# A helical minibinder against an HPt domain

The starting design was a 77-residue minibinder that laid its first and third helices against a largely helical surface of an HPt domain-containing protein from the Bacteroidota/Chlorobiota group. All structures and binding effects described here were computed, and none is an experimental finding.

Target sequence: MKTPYNYKFINTEYLYGVSENNDFLKKIFSLFKEQVQTLKKELPEFLNTKNYEDLAELIHKAKSSISIFGMTEQAESLKLLEKDIRNSLNPETYKDRIFDFISDCENAVSEIKILENTLS

Starting binder sequence: SEKKELIKELKEKIEKAIKNGKLSEKDRKKFQKKLDDLKEEIDEAERRGEMTEPTEDYFATNLLSLLGEVLEEIRKQ

Structure prediction before any mutation:
């Protein structure tokens, strides 16, 4: 009997509550991998160009997306970040908060790949 | 396309949730409109031969975000 992987970023109970259909879950995983590549490129780009409207909108979309995976701590962090950006508060903190989130997304993708292998 | 198949599946989930009392008619109208608009954007991009990697990424982001919104509303019950 193998020792189960201890998922730290995604919540597998949340994900199994999304669908019983493994093919549907695999499509969702594929979309999330694509989204993380977008986030890694566009979040820093919008921040560096001070495009705060597009930055807040992308963060809003990312918050909804990661909720599928039960990433509750990250979703709460994004909620607070979006609020700060839309209210022009604490701009000196945005860079670290965005890159911490990107790092969490990369770790979530790694966990999704592990989980995906158990579904086949 | 795979994204259009997901849109169809998500529409079915929305209808099932309405039938089970998990979504309001207001939420149904909102989500179905967003899905129809996204499908139309995908159809237009395919028709024009504009399914570039950035365009695919845009559709993936919007579709996944919309799925997350739907699931959040369903789970409030």
């Amino acid at each position: 009997m193998k020792t189960p992987y201890n998922y730290k970023f995604i919540n597998t109970e949340y994900l199994y509550g999304v669908s019983e259909n493994n093919d549907f879950l695999k499509k969702i995983f594929s979309l999330f991998k694509e989204q993380v590549q977008t986030l890694k490129k566009e979040l820093p780009e919008f921040l560096n160009t001070k495009n705060y409207e597009d930055l807040a909108e992308l963060i809003h979309k990312a918050k909804s997306s990661i909720s599928i995976f039960g990433m509750t701590e990250q979703a709460e962090s994004l909620k607070l970040l979006e609020k700060d950006i839309r209210n022009s508060l604490n701009p000196e903190t945005y860079k670290d908060r965005i890159f911490d989130f990107i790092s969490d997304c990369e770790n979530a993708v790694s966990e999704i790949k592990i989980l995906e292998n158990t579904l086949s | 396309s795979e994204k259009k198949e997901l849109i169809k599946e998500l529409k079915e989930k929305i209808e099932k949730a309405i039938k089970n009392g998990k979504l309001s008619e207001k939420d149904r109208k909102k989500f179905q409109k967003k899905l129809d608009d996204l499908k139309e954007e995908i159809d237009e991009a395919e028709r024009r031969g504009e399914m570039t990697e950035p365009t695919e990424d845009y559709f993936a982001t919007n579709l996944l975000s919309l799925l997350g919104e739907v699931l959040e509303e369903i789970r409030k019950q």

On binder helix 1, Leu6 rested against target Phe24, Lys27 and Leu31, while Lys3 and Glu9 formed salt bridges with target Glu34 and Lys27, respectively. Helix 3 presented Leu63, Leu64, Leu67 and Leu71 to a hydrophobic strip that included target Val18, Ile28, Leu31, Phe32 and Ile68. Around them, binder Asn62, Glu72 and Arg75 made hydrogen bonds to the target.

## The surface around target Leu31 and Glu34

The first candidate had serine in place of Ala60, a binder residue that lay against target Glu34. Predicted binding was essentially unchanged, and the starting design remained the current lead. The serine hydrogen-bonded to Glu34, but such a bond may gain little over those both groups can make with water.

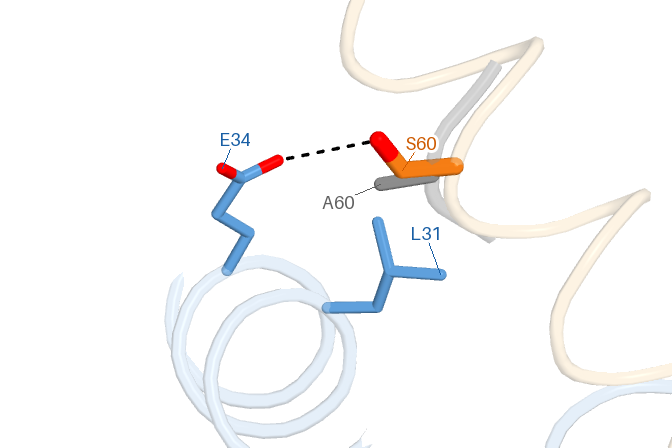
Serine in place of Ala60 near target Leu31 and Glu34, with the old side chain gray, the new one orange and target residues blue. Only one of the repeated predictions is pictured each time, with dashes for its possible hydrogen bonds; some don't hold up in repeat predictions, and the text doesn't count them.

Next came phenylalanine in place of Leu6, which touched target Phe24, Lys27 and Leu31. The mutation was predicted to strengthen binding and was carried forward. The ring kept target Phe24 and Leu31 and reached Ile28 instead of Lys27. This more hydrophobic set of partners may have outweighed losses on helix 3, including the hydrogen bond from binder Glu72 to target Ser67.

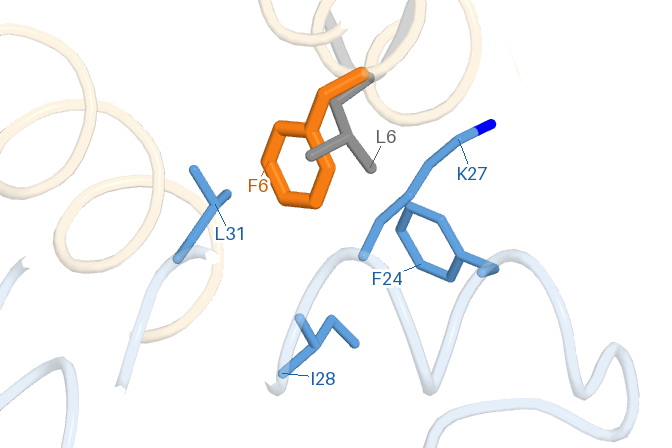
Phenylalanine in place of Leu6, with target Phe24, Lys27, Ile28 and Leu31.

## The central face of helix 3

One candidate combined alanine in place of Leu63, which grazed target Leu31, with isoleucine in place of Ser65, which lay against target Lys61 and made a backbone hydrogen bond to the target's own Ser65. The pair was computed to be strongly unfavorable. Ala63 had no lasting contact, while Ile65 pressed against target Lys61, Ser64 and Ser65 without the hydrogen bond. The binder shifted, and its Glu9 lost the salt bridge to target Lys27. A branched side chain may fit poorly at position 65, though neither mutation was tried alone.

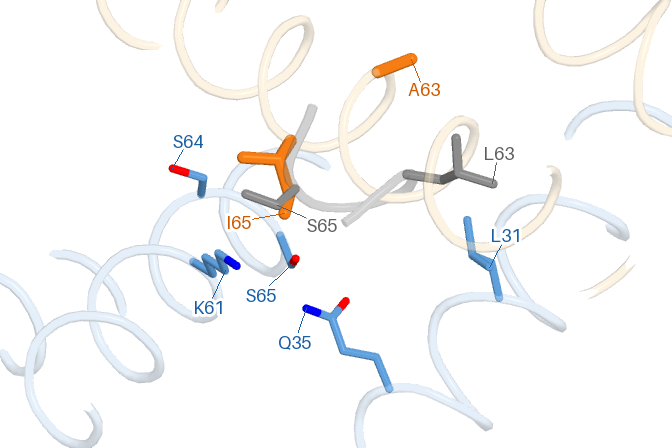
Isoleucine in place of Ser65 and alanine in place of Leu63, with target Leu31, Lys61, Ser64 and Ser65.

Another carried glutamine in place of Leu64, glutamate in place of Ser65, alanine in place of Leu67 and tryptophan in place of Arg75. On the target, Leu64 had touched Leu31, Phe32, Ser65 and Ile68, the serine Lys61 and Ser65, Leu67 both Ile28 and Ile68, and the arginine Tyr14. By the model, this candidate was far less likely to bind. Gln64 hydrogen-bonded to the backbone of target Ile28 but left Ile68, which Ala67 hardly reached. Glu65 lacked the backbone hydrogen bond, and Trp75 moved to target Gly17 and Val18. Placing a polar amide among hydrophobic residues was one plausible cost.

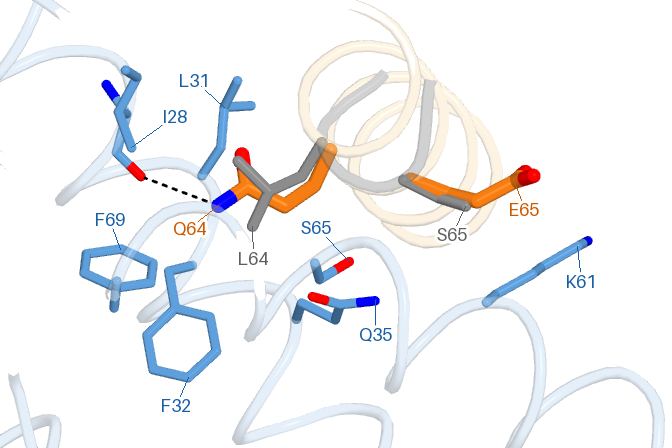
Glutamine in place of Leu64 and glutamate in place of Ser65, with target Ile28, Leu31, Phe32 and Lys61.

The next set was aspartate in place of Ser65, isoleucine in place of Leu67, aspartate in place of Glu69 and tyrosine in place of Leu71. Binder Ser65 and Leu67 had the partners just described, Glu69 brushed target Ser64, and Leu71 covered target Val18 and Ile68. These mutations were predicted to destabilize the complex greatly. Both aspartates hydrogen-bonded to target Ser64, and the tyrosine to the backbone of target Val18. However, position 67 lost target Ile28 and position 71 lost target Ile68, so the new polar bonds may not have repaid the lost packing.

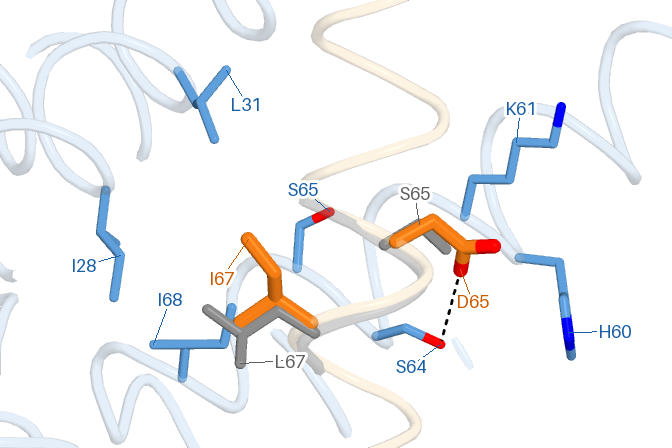
Aspartate in place of Ser65 and isoleucine in place of Leu67, with target Ile28, Lys61, Ser64 and Ile68.

Alanine in place of Leu67 was then paired with phenylalanine in place of Leu71. Both leucines had touched target Ile68, with Leu67 also meeting target Ile28 and Leu71 target Val18. The pair was computed to be favorable and joined Phe6 in the current lead. Ala67 only skimmed Ile68, but Phe71 kept its predecessor's partners and added target Phe24. The ring's broader hydrophobic reach was a likely benefit, although its effect could not be separated from that of the alanine.

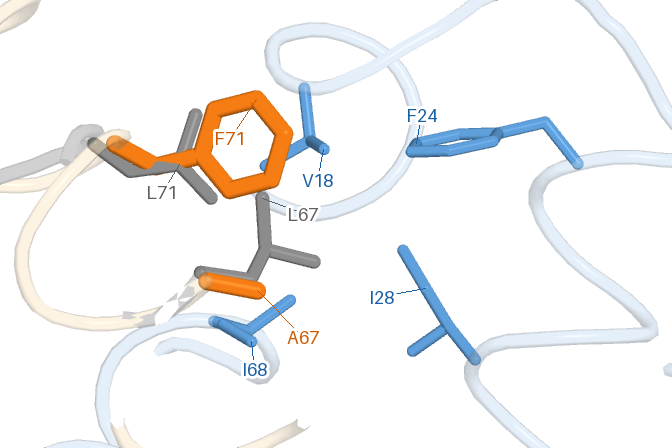
Phenylalanine in place of Leu71 and alanine in place of Leu67, with target Val18, Phe24, Ile28 and Ile68.

## The charged rim and its neighbors

On helix 1, a candidate had aspartate in place of Glu2, which leaned on target Lys27. The computed effect was negligible, and the mutation was not kept. The shorter side chain made no persistent contact, suggesting that the glutamate had contributed little.

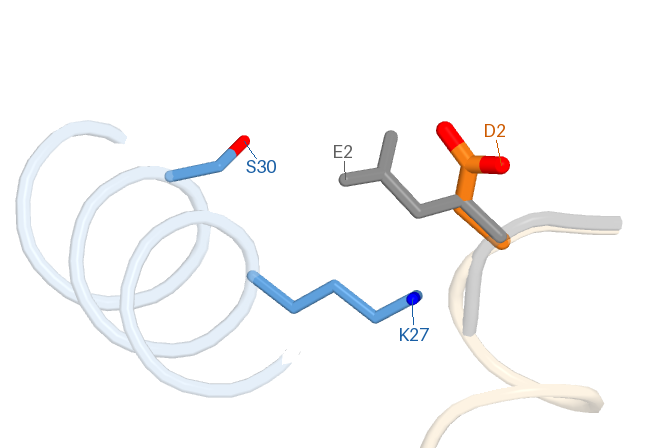
Aspartate in place of Glu2, with target Lys27 and Ser30.

Tyrosine in place of Asp57 came together with phenylalanine in place of Leu64. The aspartate had sat near the like charge of target Glu34, and the leucine among target Leu31, Phe32, Ser65 and Ile68. This combination was predicted to weaken binding. Tyr57 lay against target Glu34 and Gln37, while Phe64 added target Ile28 and Phe69 to the leucine's partners. These contacts did not explain the loss, though the ring at position 64 may have been too bulky.

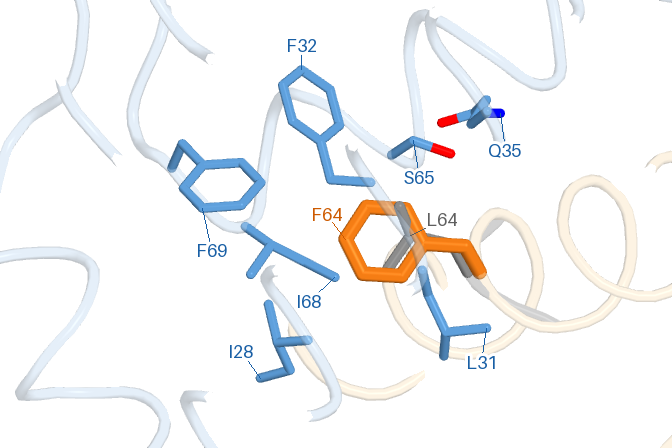
Phenylalanine in place of Leu64, with target Ile28, Leu31, Phe32, Ile68 and Phe69.

Threonine in place of Asp57 changed that same neighbor of target Glu34 on its own. The candidate was about as likely to bind as the current lead, by the model, and did not replace it. Thr57 made only glancing contact with target Glu34 and Thr38. Removing the charge achieved little, so the repulsion was probably mild.

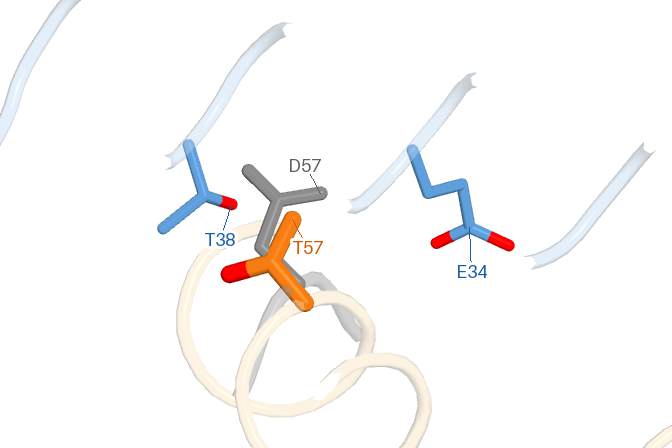
Threonine in place of Asp57, with target Glu34 and Thr38.

A broader candidate had arginine in place of Glu2, alanine in place of Lys13, glutamate in place of Asp57 and glycine in place of Leu63. Glu2, Asp57 and Leu63 had adjoined target Lys27, Glu34 and Leu31, respectively, while Lys13 hydrogen-bonded to target Ser19 and touched target Phe24. The set was computed to be unfavorable. Arg2 formed a salt bridge with target Glu34 as binder Lys3 lost its own, and Glu57 paired with target Lys41 but approached target Glu42. Ala13 and Gly63 held no contacts. Those losses, and glycine's tendency to loosen helices, may have outweighed the new charge pairs.

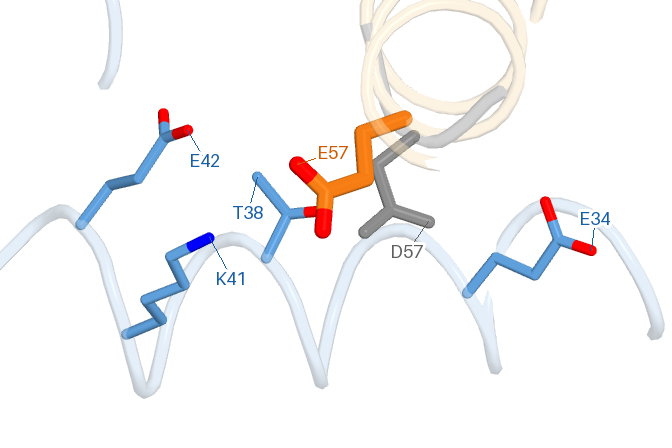
Glutamate in place of Asp57, with target Glu34, Thr38, Lys41 and Glu42.

Valine in place of Thr61, which touched target Lys61, was tried with lysine in place of Arg75, which hydrogen-bonded to the backbone of target Tyr14. The predicted stability of the complex stayed level, and neither was adopted. Val61 additionally reached target Gln35 and Thr38, while Lys75 kept the hydrogen bond and added target Val18. Preserving shape at one site and charge at the other apparently made an even exchange.

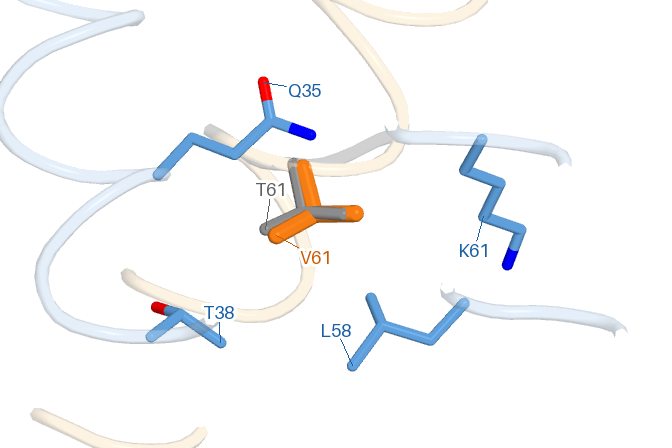
Valine in place of Thr61, with target Gln35, Thr38, Leu58 and Lys61.

## The patches around target Ile68 and Phe24

The next candidate had tyrosine in place of Gly68, which lay just within reach of target Ser64, Ser67 and Ile68. This single mutation was predicted to weaken binding sharply. The ring pressed on those same residues, while binder Ser65 lost its packing against target Lys61 and binder Lys13 its hydrogen bond to target Ser19. Glycine probably allowed a close approach of the helices that a large ring disturbed.

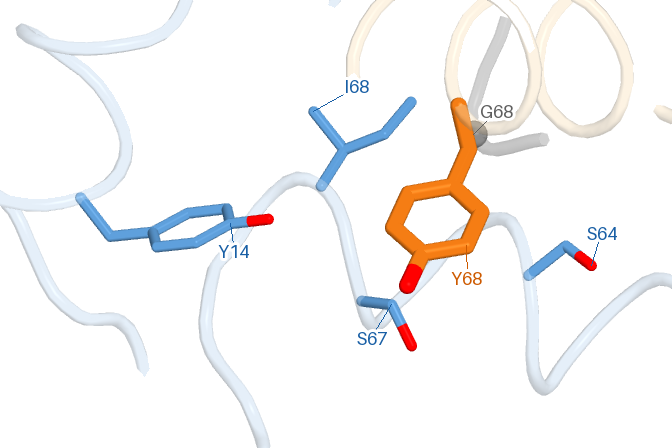
Tyrosine in place of Gly68, with target Tyr14, Ser64, Ser67 and Ile68.

Tyrosine in place of Gly68 appeared again, with leucine in place of Lys13, methionine in place of Leu64 and valine in place of Arg75. Lys13 and Arg75 had hydrogen-bonded to target Ser19 and Tyr14, and Leu64, like the glycine, had bordered target Ile68. The result was computed to be highly unfavorable. Leu13 and Val75 still touched target Phe24 and Tyr14, respectively, but without hydrogen bonds, and Met64 lost Ile68. Tyr68 made the same contacts as before and, given its effect alone, could account for much of the loss.

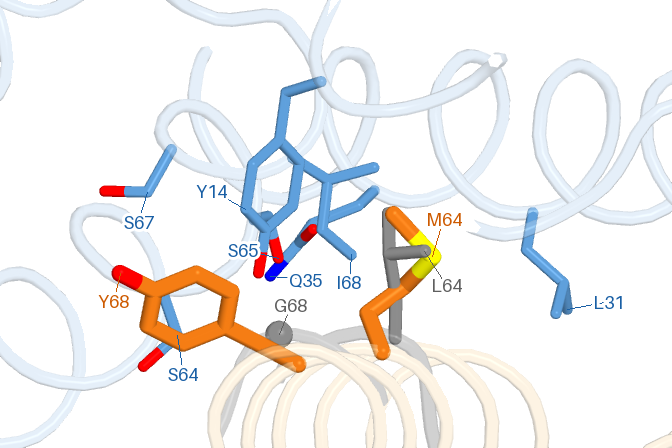
Methionine in place of Leu64 and tyrosine in place of Gly68, with target Leu31, Ser64, Ser67 and Ile68.

Asparagine in place of Phe6 altered a residue that by then spanned target Phe24, Lys27, Ile28 and Leu31. Predicted binding hardly moved, and the current lead kept its phenylalanine. Asn6 retained target Lys27 and Leu31, while binder Leu10 came into contact with target Ile28 and Leu31. That neighbor may have compensated, so the earlier gain from Phe6 did not mean that a ring was required.

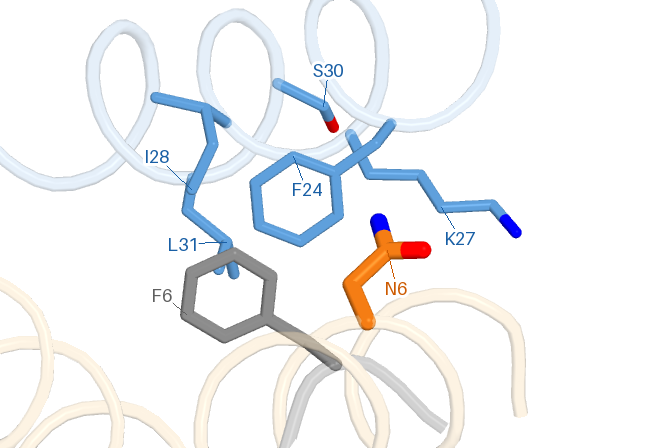
Asparagine in place of Phe6, with target Phe24, Lys27, Ile28 and Leu31.

Lysine in place of Glu2, beside target Lys27, accompanied isoleucine in place of Leu64, which touched target Leu31, Phe32, Ser65 and Ile68. The pair was computed to be neutral and was set aside. Lys2 found no regular partner, whereas Ile64 kept all the leucine's contacts and added target Ile28 and Gln35. The site seemed to accept another aliphatic residue of the same size.

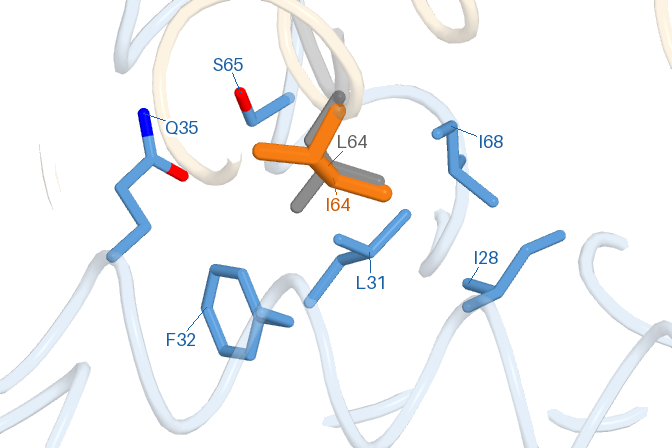
Isoleucine in place of Leu64, with target Ile28, Leu31, Phe32, Gln35 and Ile68.

## The polar edges of the interface

Another candidate brought methionine in place of Glu2, valine in place of Ile18, asparagine in place of Asp57 and methionine in place of Glu72. Glu2 had touched target Lys27, Ile18 had no regular target partner, Asp57 lay near target Glu34, and Glu72 hydrogen-bonded to target Ser67. Together they were predicted to stabilize the complex, and all entered the current lead. Met2 lay across target Lys27 and Leu31, and Met72 across target Ser64 and Ser67. Asn57 made only light contacts, and Val18 stayed out of the interface. Trading acidic groups for nonpolar packing may have helped, but no single mutation could be credited.

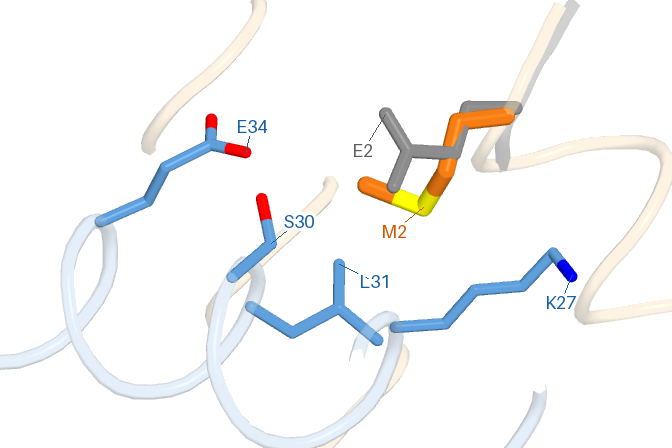
Methionine in place of Glu2, with target Lys27, Ser30, Leu31 and Glu34.

Lysine in place of Asn57, which brushed target Glu34, Gln37 and Thr38, was combined with methionine in place of Asn62, which hydrogen-bonded to target Lys61. By the model, binding was about equally likely, so the current lead stood. Lys57 formed no salt bridge with Glu34, and Met62 rested against Lys61, perhaps making up for the lost hydrogen bond.

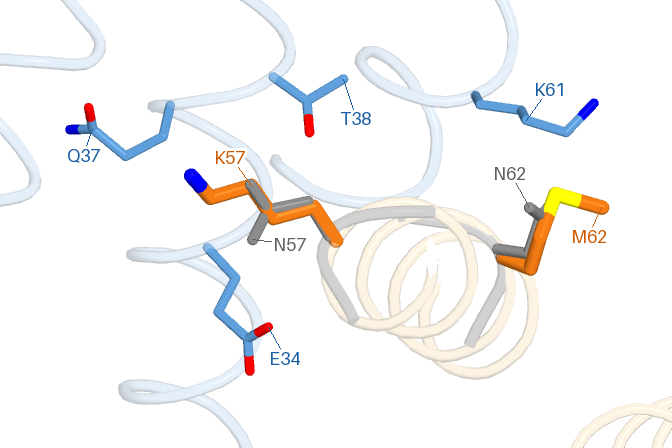
Lysine in place of Asn57 and methionine in place of Asn62, with target Glu34, Gln37, Thr38 and Lys61.

Then came asparagine in place of Glu5, tyrosine in place of Glu56, arginine in place of Asn57 and asparagine in place of Ser65. Glu5 had grazed target Lys27, Glu56 and Asn57 had lain near target Glu34, and the serine had hydrogen-bonded to target Ser65 and the backbone of target Lys61. The mutations were predicted to destabilize the complex. Asn5, Tyr56 and Arg57 made little or no contact. Asn65 kept the bond to target Ser65 but exchanged the other for one to target Ser64, and binder Phe71 lost target Ile68. Enlarging position 65 was again a possible, unisolated cause.

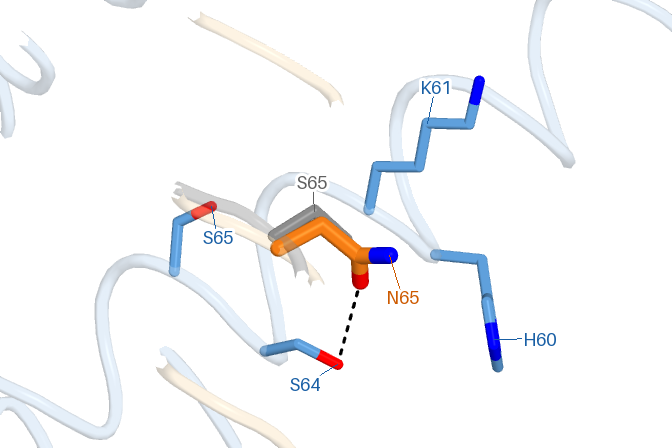
Asparagine in place of Ser65, with target His60, Lys61, Ser64 and Ser65.

Lysine in place of Glu56, near target Glu34, was paired with aspartate in place of Glu69, which skimmed target Ser64. No appreciable change in binding was predicted, and neither was retained. Lys56 scarcely reached Glu34. Asp69 hydrogen-bonded to Ser64 while binder Ser65 lost its bond to the backbone of target Lys61, possibly an even trade.

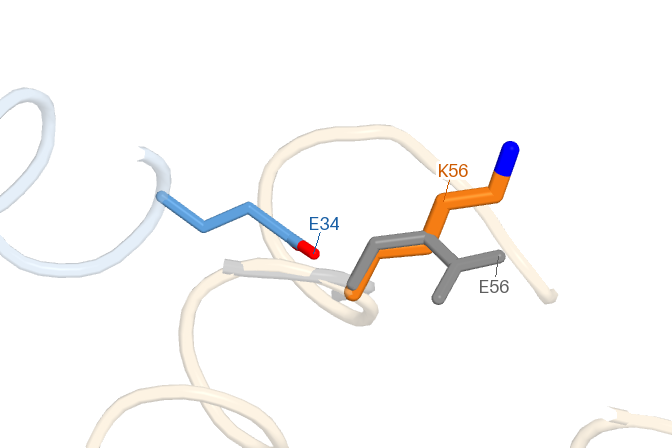
Lysine in place of Glu56, with target Glu34.

## The whole interface

The best design overall differed from the start by Met2, Phe6, Val18, Asn57, Ala67, Phe71 and Met72. By the model, it was far more likely to bind than the starting design, and its interface was predicted with confidence.

Final binder sequence: SMKKEFIKELKEKIEKAVKNGKLSEKDRKKFQKKLDDLKEEIDEAERRGEMTEPTENYFATNLLSLAGEVFMEIRKQ

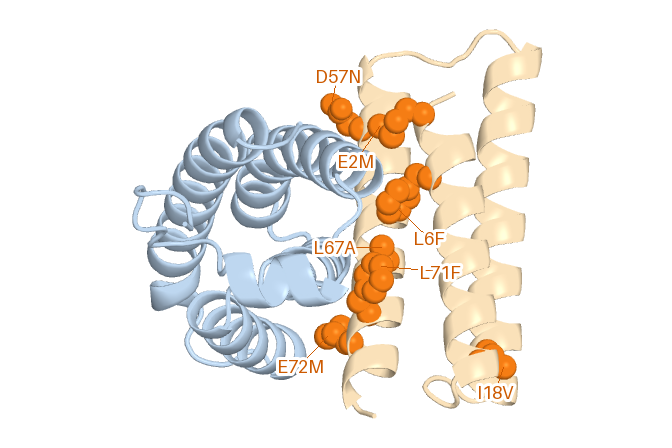
The final complex, with the target pale blue, the binder pale orange and side chains that differ from the start as orange spheres.

The predictions favored a binder that covered the target's hydrophobic strip from both helices. Binder position 64 suited leucine or isoleucine against target Leu31, Phe32 and Ile68. Phenylalanine at 71, alongside alanine at 67, spanned target Val18, Phe24 and Ile68. Phenylalanine was preferred to leucine at 6, although asparagine was later tolerated there.

At the edges, the predictions favored methionines at binder positions 2 and 72 as part of a less acidic set, and accepted arginine or lysine at 75 against target Tyr14. New hydrogen bonds or altered charges around binder positions 56 to 60 offered little predicted gain in themselves.

The predictions also favored keeping binder Ser65 and Gly68 small where helix 3 passed target Lys61 to Ile68. Tyrosine at 68 was the clearest thing to avoid. Larger residues at 65, glutamine or phenylalanine at 64, and removal of binder Lys13 were also suspect, though they were seen only in combination with other mutations.